Nanobody designs against pantothenate kinase: substitution notes

The target is pantothenate kinase, possibly a single domain of it, and the binder is a nanobody. Residues are numbered sequentially along each chain shown.

Target sequence: MGPGRLKLTPQQALSRLVPHILEMESLAHKRIAIGLAGGPGTGKSTLAAELVTMLNATHPGSAALVPMDGFHMRHAKLEAMGQTDYKGAPHTFEGADFVTFLHHLKTATGVVSGPGYSRKIEDVVEDAFAVQPEVRVLVVEGNYLLLSEGPFAGVRPLLDYAVFIDVPRELVRQRLMKRHGEEGLFTPERNAAHIERNDLPNYDLVSASQDRADVVIELAVER

Starting design: QVQLVESGGGLVQAGDSLRVSCAGSGFTFRNFYLGWFRQAPGKEREFVASIYLESQTYYADSVRGRFTISRDNAESMMYLQMNSLKPEDTAVYYCAAFDLSASASVPIEDRSYWGQGTQVTVSS

The two are predicted to dock like this:
Amino acid sequence: MGPGRLKLTPQQALSRLVPHILEMESLAHKRIAIGLAGGPGTGKSTLAAELVTMLNATHPGSAALVPMDGFHMRHAKLEAMGQTDYKGAPHTFEGADFVTFLHHLKTATGVVSGPGYSRKIEDVVEDAFAVQPEVRVLVVEGNYLLLSEGPFAGVRPLLDYAVFIDVPRELVRQRLMKRHGEEGLFTPERNAAHIERNDLPNYDLVSASQDRADVVIELAVER
Amino acid sequence: QVQLVESGGGLVQAGDSLRVSCAGSGFTFRNFYLGWFRQAPGKEREFVASIYLESQTYYADSVRGRFTISRDNAESMMYLQMNSLKPEDTAVYYCAAFDLSASASVPIEDRSYWGQGTQVTVSS
Repeated sequence: MGPGRLKLTPQQALSRLVPHILEMESLAHKRIAIGLAGGPGTGKSTLAAELVTMLNATHPGSAALVPMDGFHMRHAKLEAMGQTDYKGAPHTFEGADFVTFLHHLKTATGVVSGPGYSRKIEDVVEDAFAVQPEVRVLVVEGNYLLLSEGPFAGVRPLLDYAVFIDVPRELVRQRLMKRHGEEGLFTPERNAAHIERNDLPNYDLVSASQDRADVVIELAVER
Repeated sequence: QVQLVESGGGLVQAGDSLRVSCAGSGFTFRNFYLGWFRQAPGKEREFVASIYLESQTYYADSVRGRFTISRDNAESMMYLQMNSLKPEDTAVYYCAAFDLSASASVPIEDRSYWGQGTQVTVSS
């Protein structure tokens, strides 16, 4: 049978996840990793950031955000592969390095720095965040955490609890169209084509991996 | 030890179809990022199509809807079905394989492999 499925607002999701994670933390002897997976445009990054904030409000310094975004392949490598138009697809990330990094984080006793992604320069920034030694909970956020093939397949065994964030495909399409329109870089026609050719196929791939989660949360719109 | 060999090129008329093939050896085909690139005379090599994971396929805008990439992992074969060919499709077609399981510290040229190419010529 697949994972349980809940339809929750973001606030209801946080109210459910925070106590569960705190219980896991209290019983654990080692650093734990909580995965928040979901397709582009599902709001998982915002939810992950708020989750970290709430965990730290209870136990200061105990939680850190670990985003997958910093493990994008650099632009020059995408050019060599002919894949600059598909940035964001699973093959445009350094998935093996992400698995190695997450494994290291779970066993590290010192400060560990990690990369980030800058939308301003549209490329990777080294040492964009740090995980302090007192951190007990890693909140790992990314699209491809639950894939069963390729380099990212090594992520799921490193997660102590995995949450899949689900948002209906058409709502994701609308959110992505709005976001790209606000960036102002391309015509509406070009933005729509990119969404249909790249973002939505990536959404579909990610959605197919949700059976590897411990719980699926369909995020409802908050009032 | 990694080898890629293209075949199936030739001379065809505009509007015709042609299928090119790539045979791989010396690696596990299933987990590689696999693609077709082409180079027309006097132009830089350009991306055509690629396939990754179970069934994720990607196409250049110039071939979308006309070309179909596929693979047979058991036989270590990759294919490019080219329909509605145009004179602008005339090029040497190369198959390529990229090892995405390698560390980012490995230069891309040391984790990518290329065939020798097969010529496709489309006459008007």

The structures and binding outcomes on this page are all computed by a structure prediction model; none has been measured.

1. The first design carries Ala104→Leu, in CDR3. In the starting design, which is the first working design, Ala104 sits against the target's Glu94 and its backbone hydrogen-bonds to the target's Asp97. Here's the takeaway for Ala104→Leu: predicted binding deteriorates sharply. The starting design stays the working design. The model does not place Leu104 reliably, so its contacts can't be read. A likely reason is that a bulky, greasy side chain suits this acidic patch poorly.

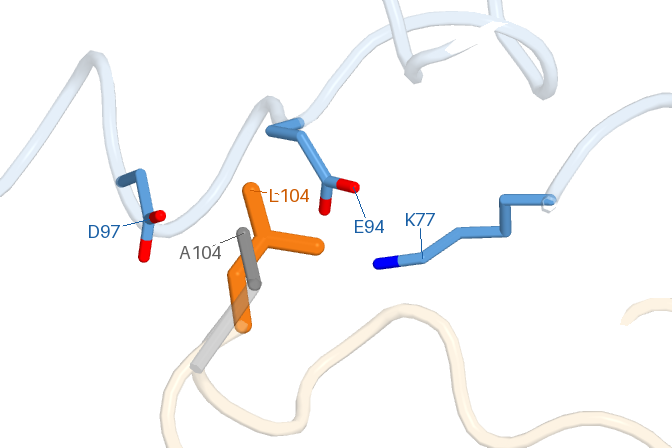
Ala104→Leu laid onto the earlier design's pose, with the old side chain in gray, the new one in orange and the target's Lys77, Glu94 and Asp97 in blue. The close-ups each come from a single predicted structure, whose polar contacts are dashed; some don't hold up in repeat predictions, and the text doesn't count them.

2. Next door in CDR3, this design makes the substitution Ser103→Asn. The Ser103 side chain hydrogen-bonds to Asp97, on a helix of the target. Introduce Ser103→Asn and what you get is a plain decline in predicted binding. The working design is unchanged. Asn103 makes only marginal contact with Asp97. Asn can also hydrogen-bond, so polarity alone is not enough here; its larger size probably costs it the contact that Ser makes.

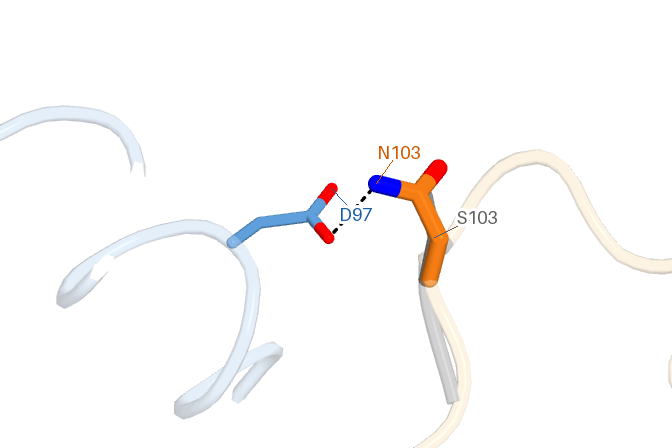
Ser103→Asn beside the target's Asp97.

3. This design pairs Tyr33→Val, in CDR1, with Ser103→Asn. Tyr33 lies against the target's Met81, Gln83 and His91 and hydrogen-bonds to Gln83, while Ser103 holds its hydrogen bond to Asp97. The Tyr33→Val, Ser103→Asn mutant should bind the target far less avidly than the working design, which stays in place. Neither new side chain is positioned with confidence. Asn103 alone gives a smaller predicted loss in design 2, so Val33 probably adds to the damage: it is much smaller than Tyr and cannot hydrogen-bond through its side chain.

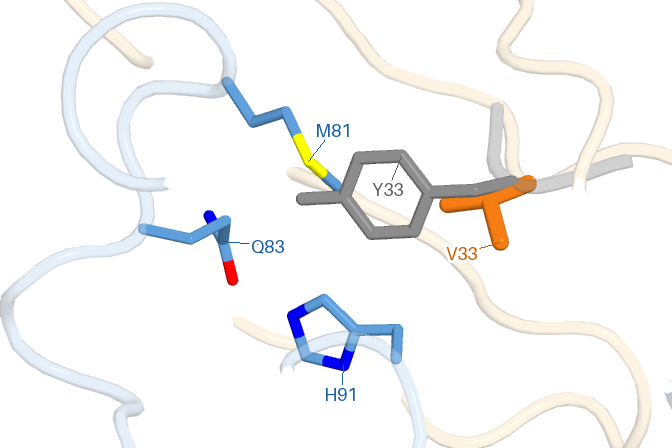
Tyr33→Val laid onto the earlier design's pose, with the target's Met81, Gln83 and His91.

4. Here Tyr33→Asn is tried alone. The residue being replaced is the same CDR1 Tyr, covering Met81, Gln83 and His91 and hydrogen-bonded to Gln83. The Tyr33→Asn variant of the binder loses much of its predicted affinity, and the working design does not change. The position of Asn33 is too uncertain to assign contacts. Asn is small and polar, so it probably cannot replace the broad surface that Tyr offers to Met81 and its neighbors.

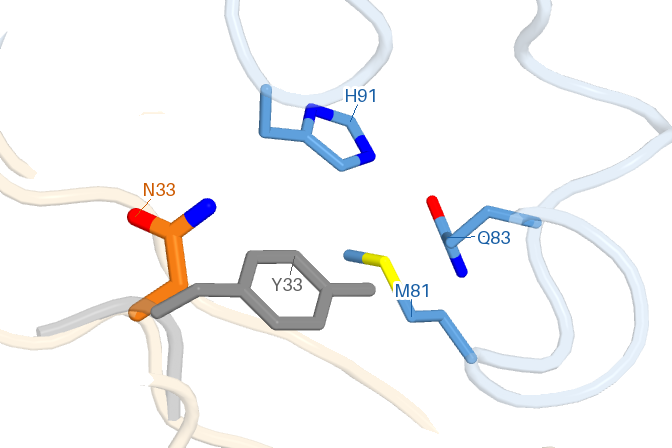
Tyr33→Asn laid onto the earlier design's pose, with the target's Met81, Gln83 and His91.

5. This design has Leu100→Tyr, in CDR3. Leu100 rests on His91, in a loop of the target. Here's the takeaway for Leu100→Tyr: predicted binding deteriorates plainly, and the starting design remains the working design. Tyr100 leaves His91 and sits against the target's Gly150 and Pro151 instead. Elsewhere, the binder's Tyr58 gains a hydrogen bond to Asn202 and the Ala104 backbone gains one to Lys77, but Phe47 loses its packing on Gly82 and Arg64 its hydrogen bond to Tyr86. The larger Tyr probably does not fit where Leu did, and the new contacts do not make up for the change.

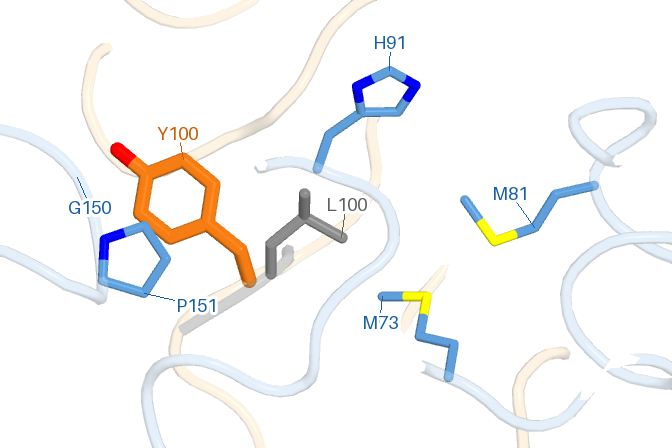
Leu100→Tyr with the target's Met73, Met81, His91, Gly150 and Pro151.

6. Position 104 comes up again, now as Ala104→Tyr. Ala104 still touches Glu94 and hydrogen-bonds through its backbone to Asp97. Introduce Ala104→Tyr and what you get is a large decline in predicted binding, so the working design is kept. Tyr104 retains both contacts and adds packing on Asp97, yet the neighboring Ser103 loses its hydrogen bond to that same Asp97. The likely reason is bulk: a large ring at 104 seems to disturb its surroundings.

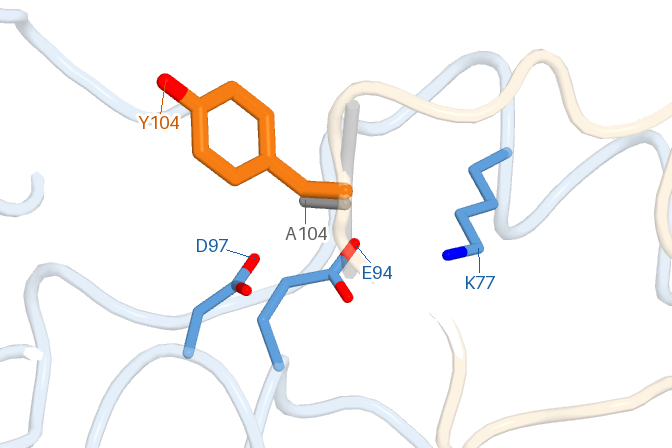
Ala104→Tyr with the target's Lys77, Glu94 and Asp97.

7. This design combines Leu53→His, in CDR2, with Ala104→Tyr. Leu53 packs against Glu149, in a loop of the target; Ala104 has the contacts with Glu94 and Asp97 already described. The Leu53→His, Ala104→Tyr mutant should bind the target far less avidly than the working design, which again stays as it was. Neither new residue is placed reliably. Tyr104 alone already brings a large predicted loss in design 6, so the effect of His53 cannot be judged from this pair.

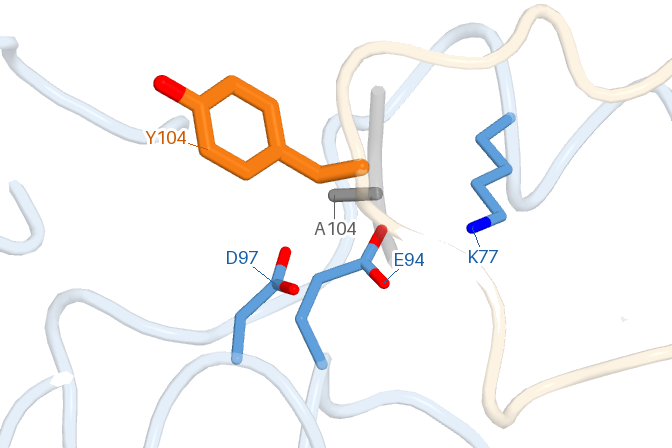
Ala104→Tyr, as it appears in this double-substitution design, with the target's Lys77, Glu94 and Asp97.

8. In CDR1, this design makes the substitution Arg30→Ser. Arg30 forms a salt bridge with Glu149 of the target. The Arg30→Ser variant of the binder gains predicted affinity, by a plain margin. It becomes the working design, and Ser30 is carried forward. Ser30 has no lasting contact with the target, while the Ala104 backbone gains a hydrogen bond to Lys77. Losing a salt bridge would normally be expected to cost affinity, and the contacts do not explain the gain.

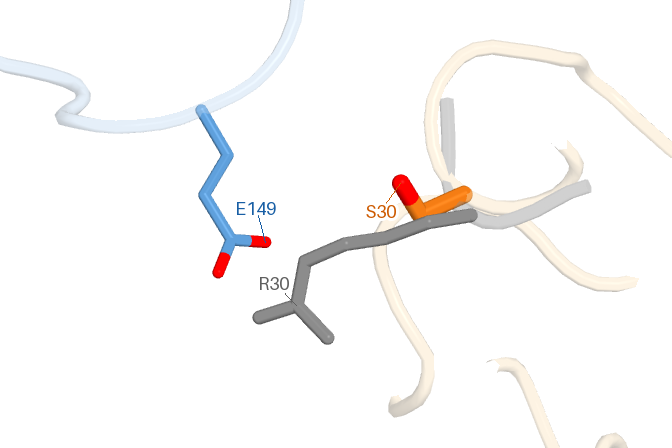
Arg30→Ser near the target's Glu149.

9. Leu100→Tyr returns, this time alongside Ser30. In the new working design, Leu100 touches both His91 and Pro151. Here's the takeaway for Leu100→Tyr: predicted binding deteriorates, and by a large margin. The Ser30 design is kept. Tyr100 holds on to Pro151 but again gives up His91. Tyr33 gains a hydrogen bond to His91, and Phe47 and Tyr52 pick up packing on Tyr86 and Pro151, while Leu53 loses Leu205 and Arg64 its hydrogen bond to Tyr86. As in design 5, Tyr is probably too large to take Leu's place against His91.

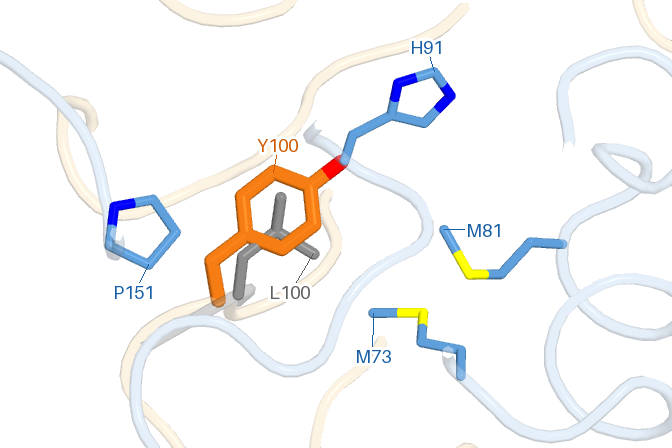
Leu100→Tyr in the Ser30 background, with the target's Met73, Met81, His91 and Pro151.

10. This design reverses a charge late in CDR3, with Arg111→Asp. Arg111 forms a salt bridge with the target's Glu94 but also lies near Lys77, which carries the same positive charge. Introduce Arg111→Asp and what you get is no real shift in predicted binding. The substitution is not carried forward. Asp111 makes only slight contact with Lys77. Perhaps the lost attraction to Glu94 is offset by relief of the repulsion from Lys77. Small changes also appear in CDR2, where Leu53 and Gln56 both lose their packing on Leu205.

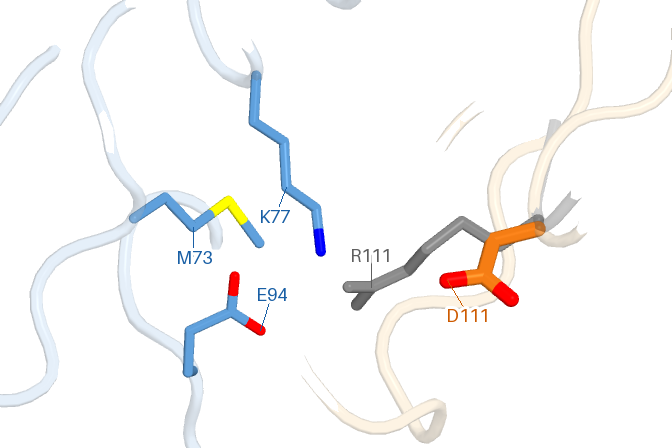
Arg111→Asp with the target's Met73, Lys77 and Glu94.

11. Two substitutions come together here, Tyr33→Gln and Ser103→Asp. In the working design, Tyr33 packs on Met81, Gln83 and His91, and its side chain hydrogen-bonds to Gln83 and to the backbone of Met81. Ser103 hydrogen-bonds to Asp97. The Tyr33→Gln, Ser103→Asp mutant should bind the target plainly less avidly than the working design, which is retained. Gln33 hydrogen-bonds to Gln83 and His91 but packs only on His91. Asp103 puts a second negative charge beside Asp97, and that repulsion is a likely contributor, though the two effects are not separated.

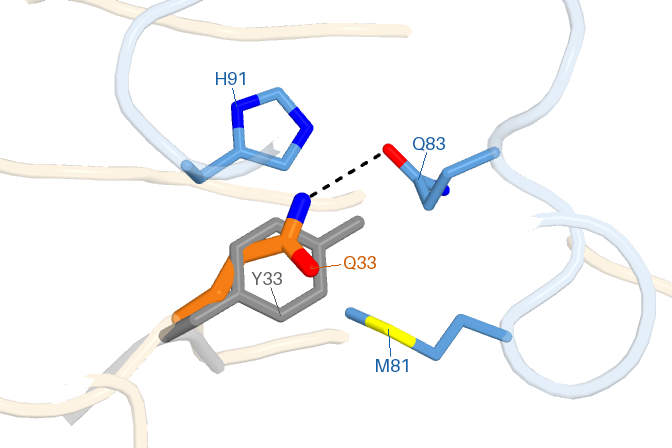
Tyr33→Gln with the target's Met81, Gln83 and His91.

12. In CDR2, this design carries Gln56→Met. Gln56 lies against Leu205, on a helix of the target. The Gln56→Met variant of the binder gains predicted affinity, again by a plain margin. It becomes the working design, now with Ser30 and Met56. Met56 keeps the contact with Leu205 and adds one with Pro201. A flexible, nonpolar side chain probably suits these two nonpolar residues better than a polar one.

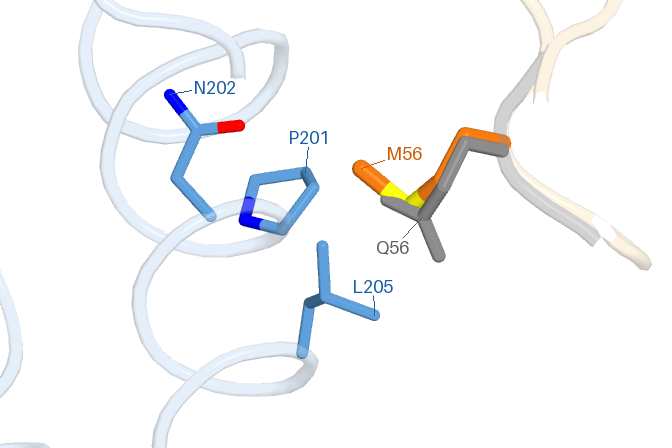
Gln56→Met with the target's Pro201, Asn202 and Leu205.

13. This design joins Tyr33→Leu with Ala104→Ser. Tyr33 has the packing and hydrogen bonds described in design 11; Ala104 packs on Glu94, and its backbone hydrogen-bonds to Lys77 and Asp97. Here's the takeaway for Tyr33→Leu with Ala104→Ser: predicted binding improves plainly. Both substitutions are carried forward, joining Ser30 and Met56 in the working design. Leu33 still packs on Met81, Gln83 and His91, without the hydrogen bonds. Ser104 keeps Glu94 and the backbone bond to Asp97, loses the one to Lys77, and adds a side-chain hydrogen bond to Asp97. That new bond may help, but the pair was only tried together, so the gain cannot be assigned to either residue.

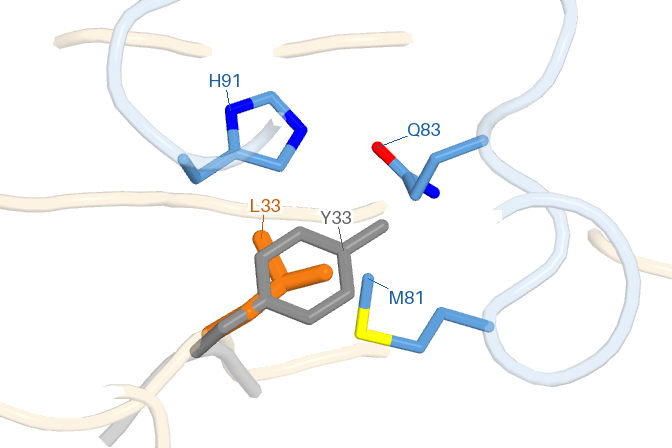
Tyr33→Leu with the target's Met81, Gln83 and His91.

14. Two neighbors in CDR2 change here, Tyr52→Phe and Leu53→Ala. Tyr52 packs on the target's Pro90 and His91, and Leu53 on Glu149 and Leu205. Introduce Tyr52→Phe with Leu53→Ala and what you get is a large decline in predicted binding, so neither is carried forward. Phe52 keeps both of Tyr's contacts and adds Pro151. Ala53 keeps Glu149 but no longer touches Leu205, and Met56 trades Pro201 for Pro90. The smaller Ala may leave the Leu205 side undercovered, though the two substitutions are not separated.

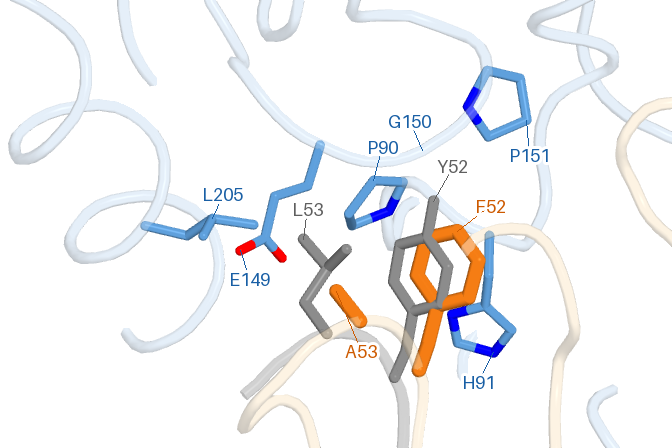
Tyr52→Phe and Leu53→Ala with the target's Pro90, His91, Glu149, Gly150, Pro151 and Leu205.

The best design overall is therefore the one from design 13, with Arg30→Ser, Tyr33→Leu, Gln56→Met and Ala104→Ser. It is predicted to bind far better than the starting design.

Final design: QVQLVESGGGLVQAGDSLRVSCAGSGFTFSNFLLGWFRQAPGKEREFVASIYLESMTYYADSVRGRFTISRDNAESMMYLQMNSLKPEDTAVYYCAAFDLSASSSVPIEDRSYWGQGTQVTVSS

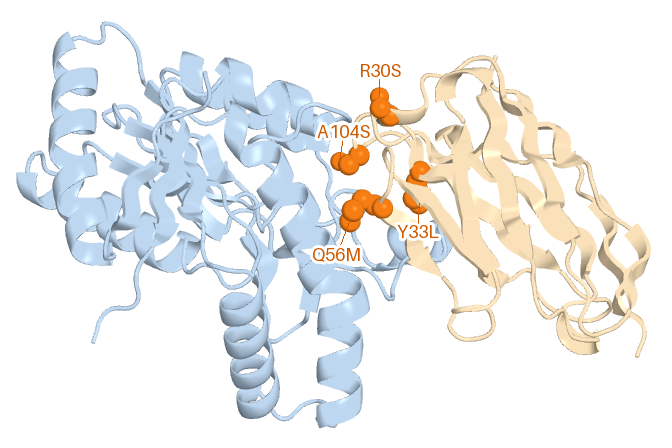
The whole final complex, with the target in pale blue, the binder in pale orange and the side chains that differ from the start as orange spheres.

What this target wants from a binder

The predictions favor a nonpolar center with small, polar CDR3 residues at its edge. At position 33, facing Met81, Gln83 and His91, they accept Tyr or, alongside Ser104, Leu. Asn is strongly disfavored there; Val and Gln also appear in weaker designs, but only with a changed residue 103. At position 100, Leu is preferred beside His91, and Tyr does worse both times. At position 56, Met suits Pro201 and Leu205 better than Gln does.

Near Glu94 and Asp97, small side chains do best. Position 103 favors Ser over Asn, and Asp is a doubtful choice so close to Asp97. Position 104 accepts Ala or, alongside Leu33, Ser, while Leu and Tyr are both strongly disfavored.

Charge matters less than might be expected at two sites: the salt bridge from Arg30 to Glu149 is dispensable, and reversing the charge at 111 changes little. Tyr52 and Leu53 are best kept together, since it is unknown which one matters more. The final model also shows Tyr58 packed on Tyr86, Ala89 and His91, and Asp61 in a salt bridge with Arg197. Neither was varied, so keeping them is a cautious default, not a tested lesson.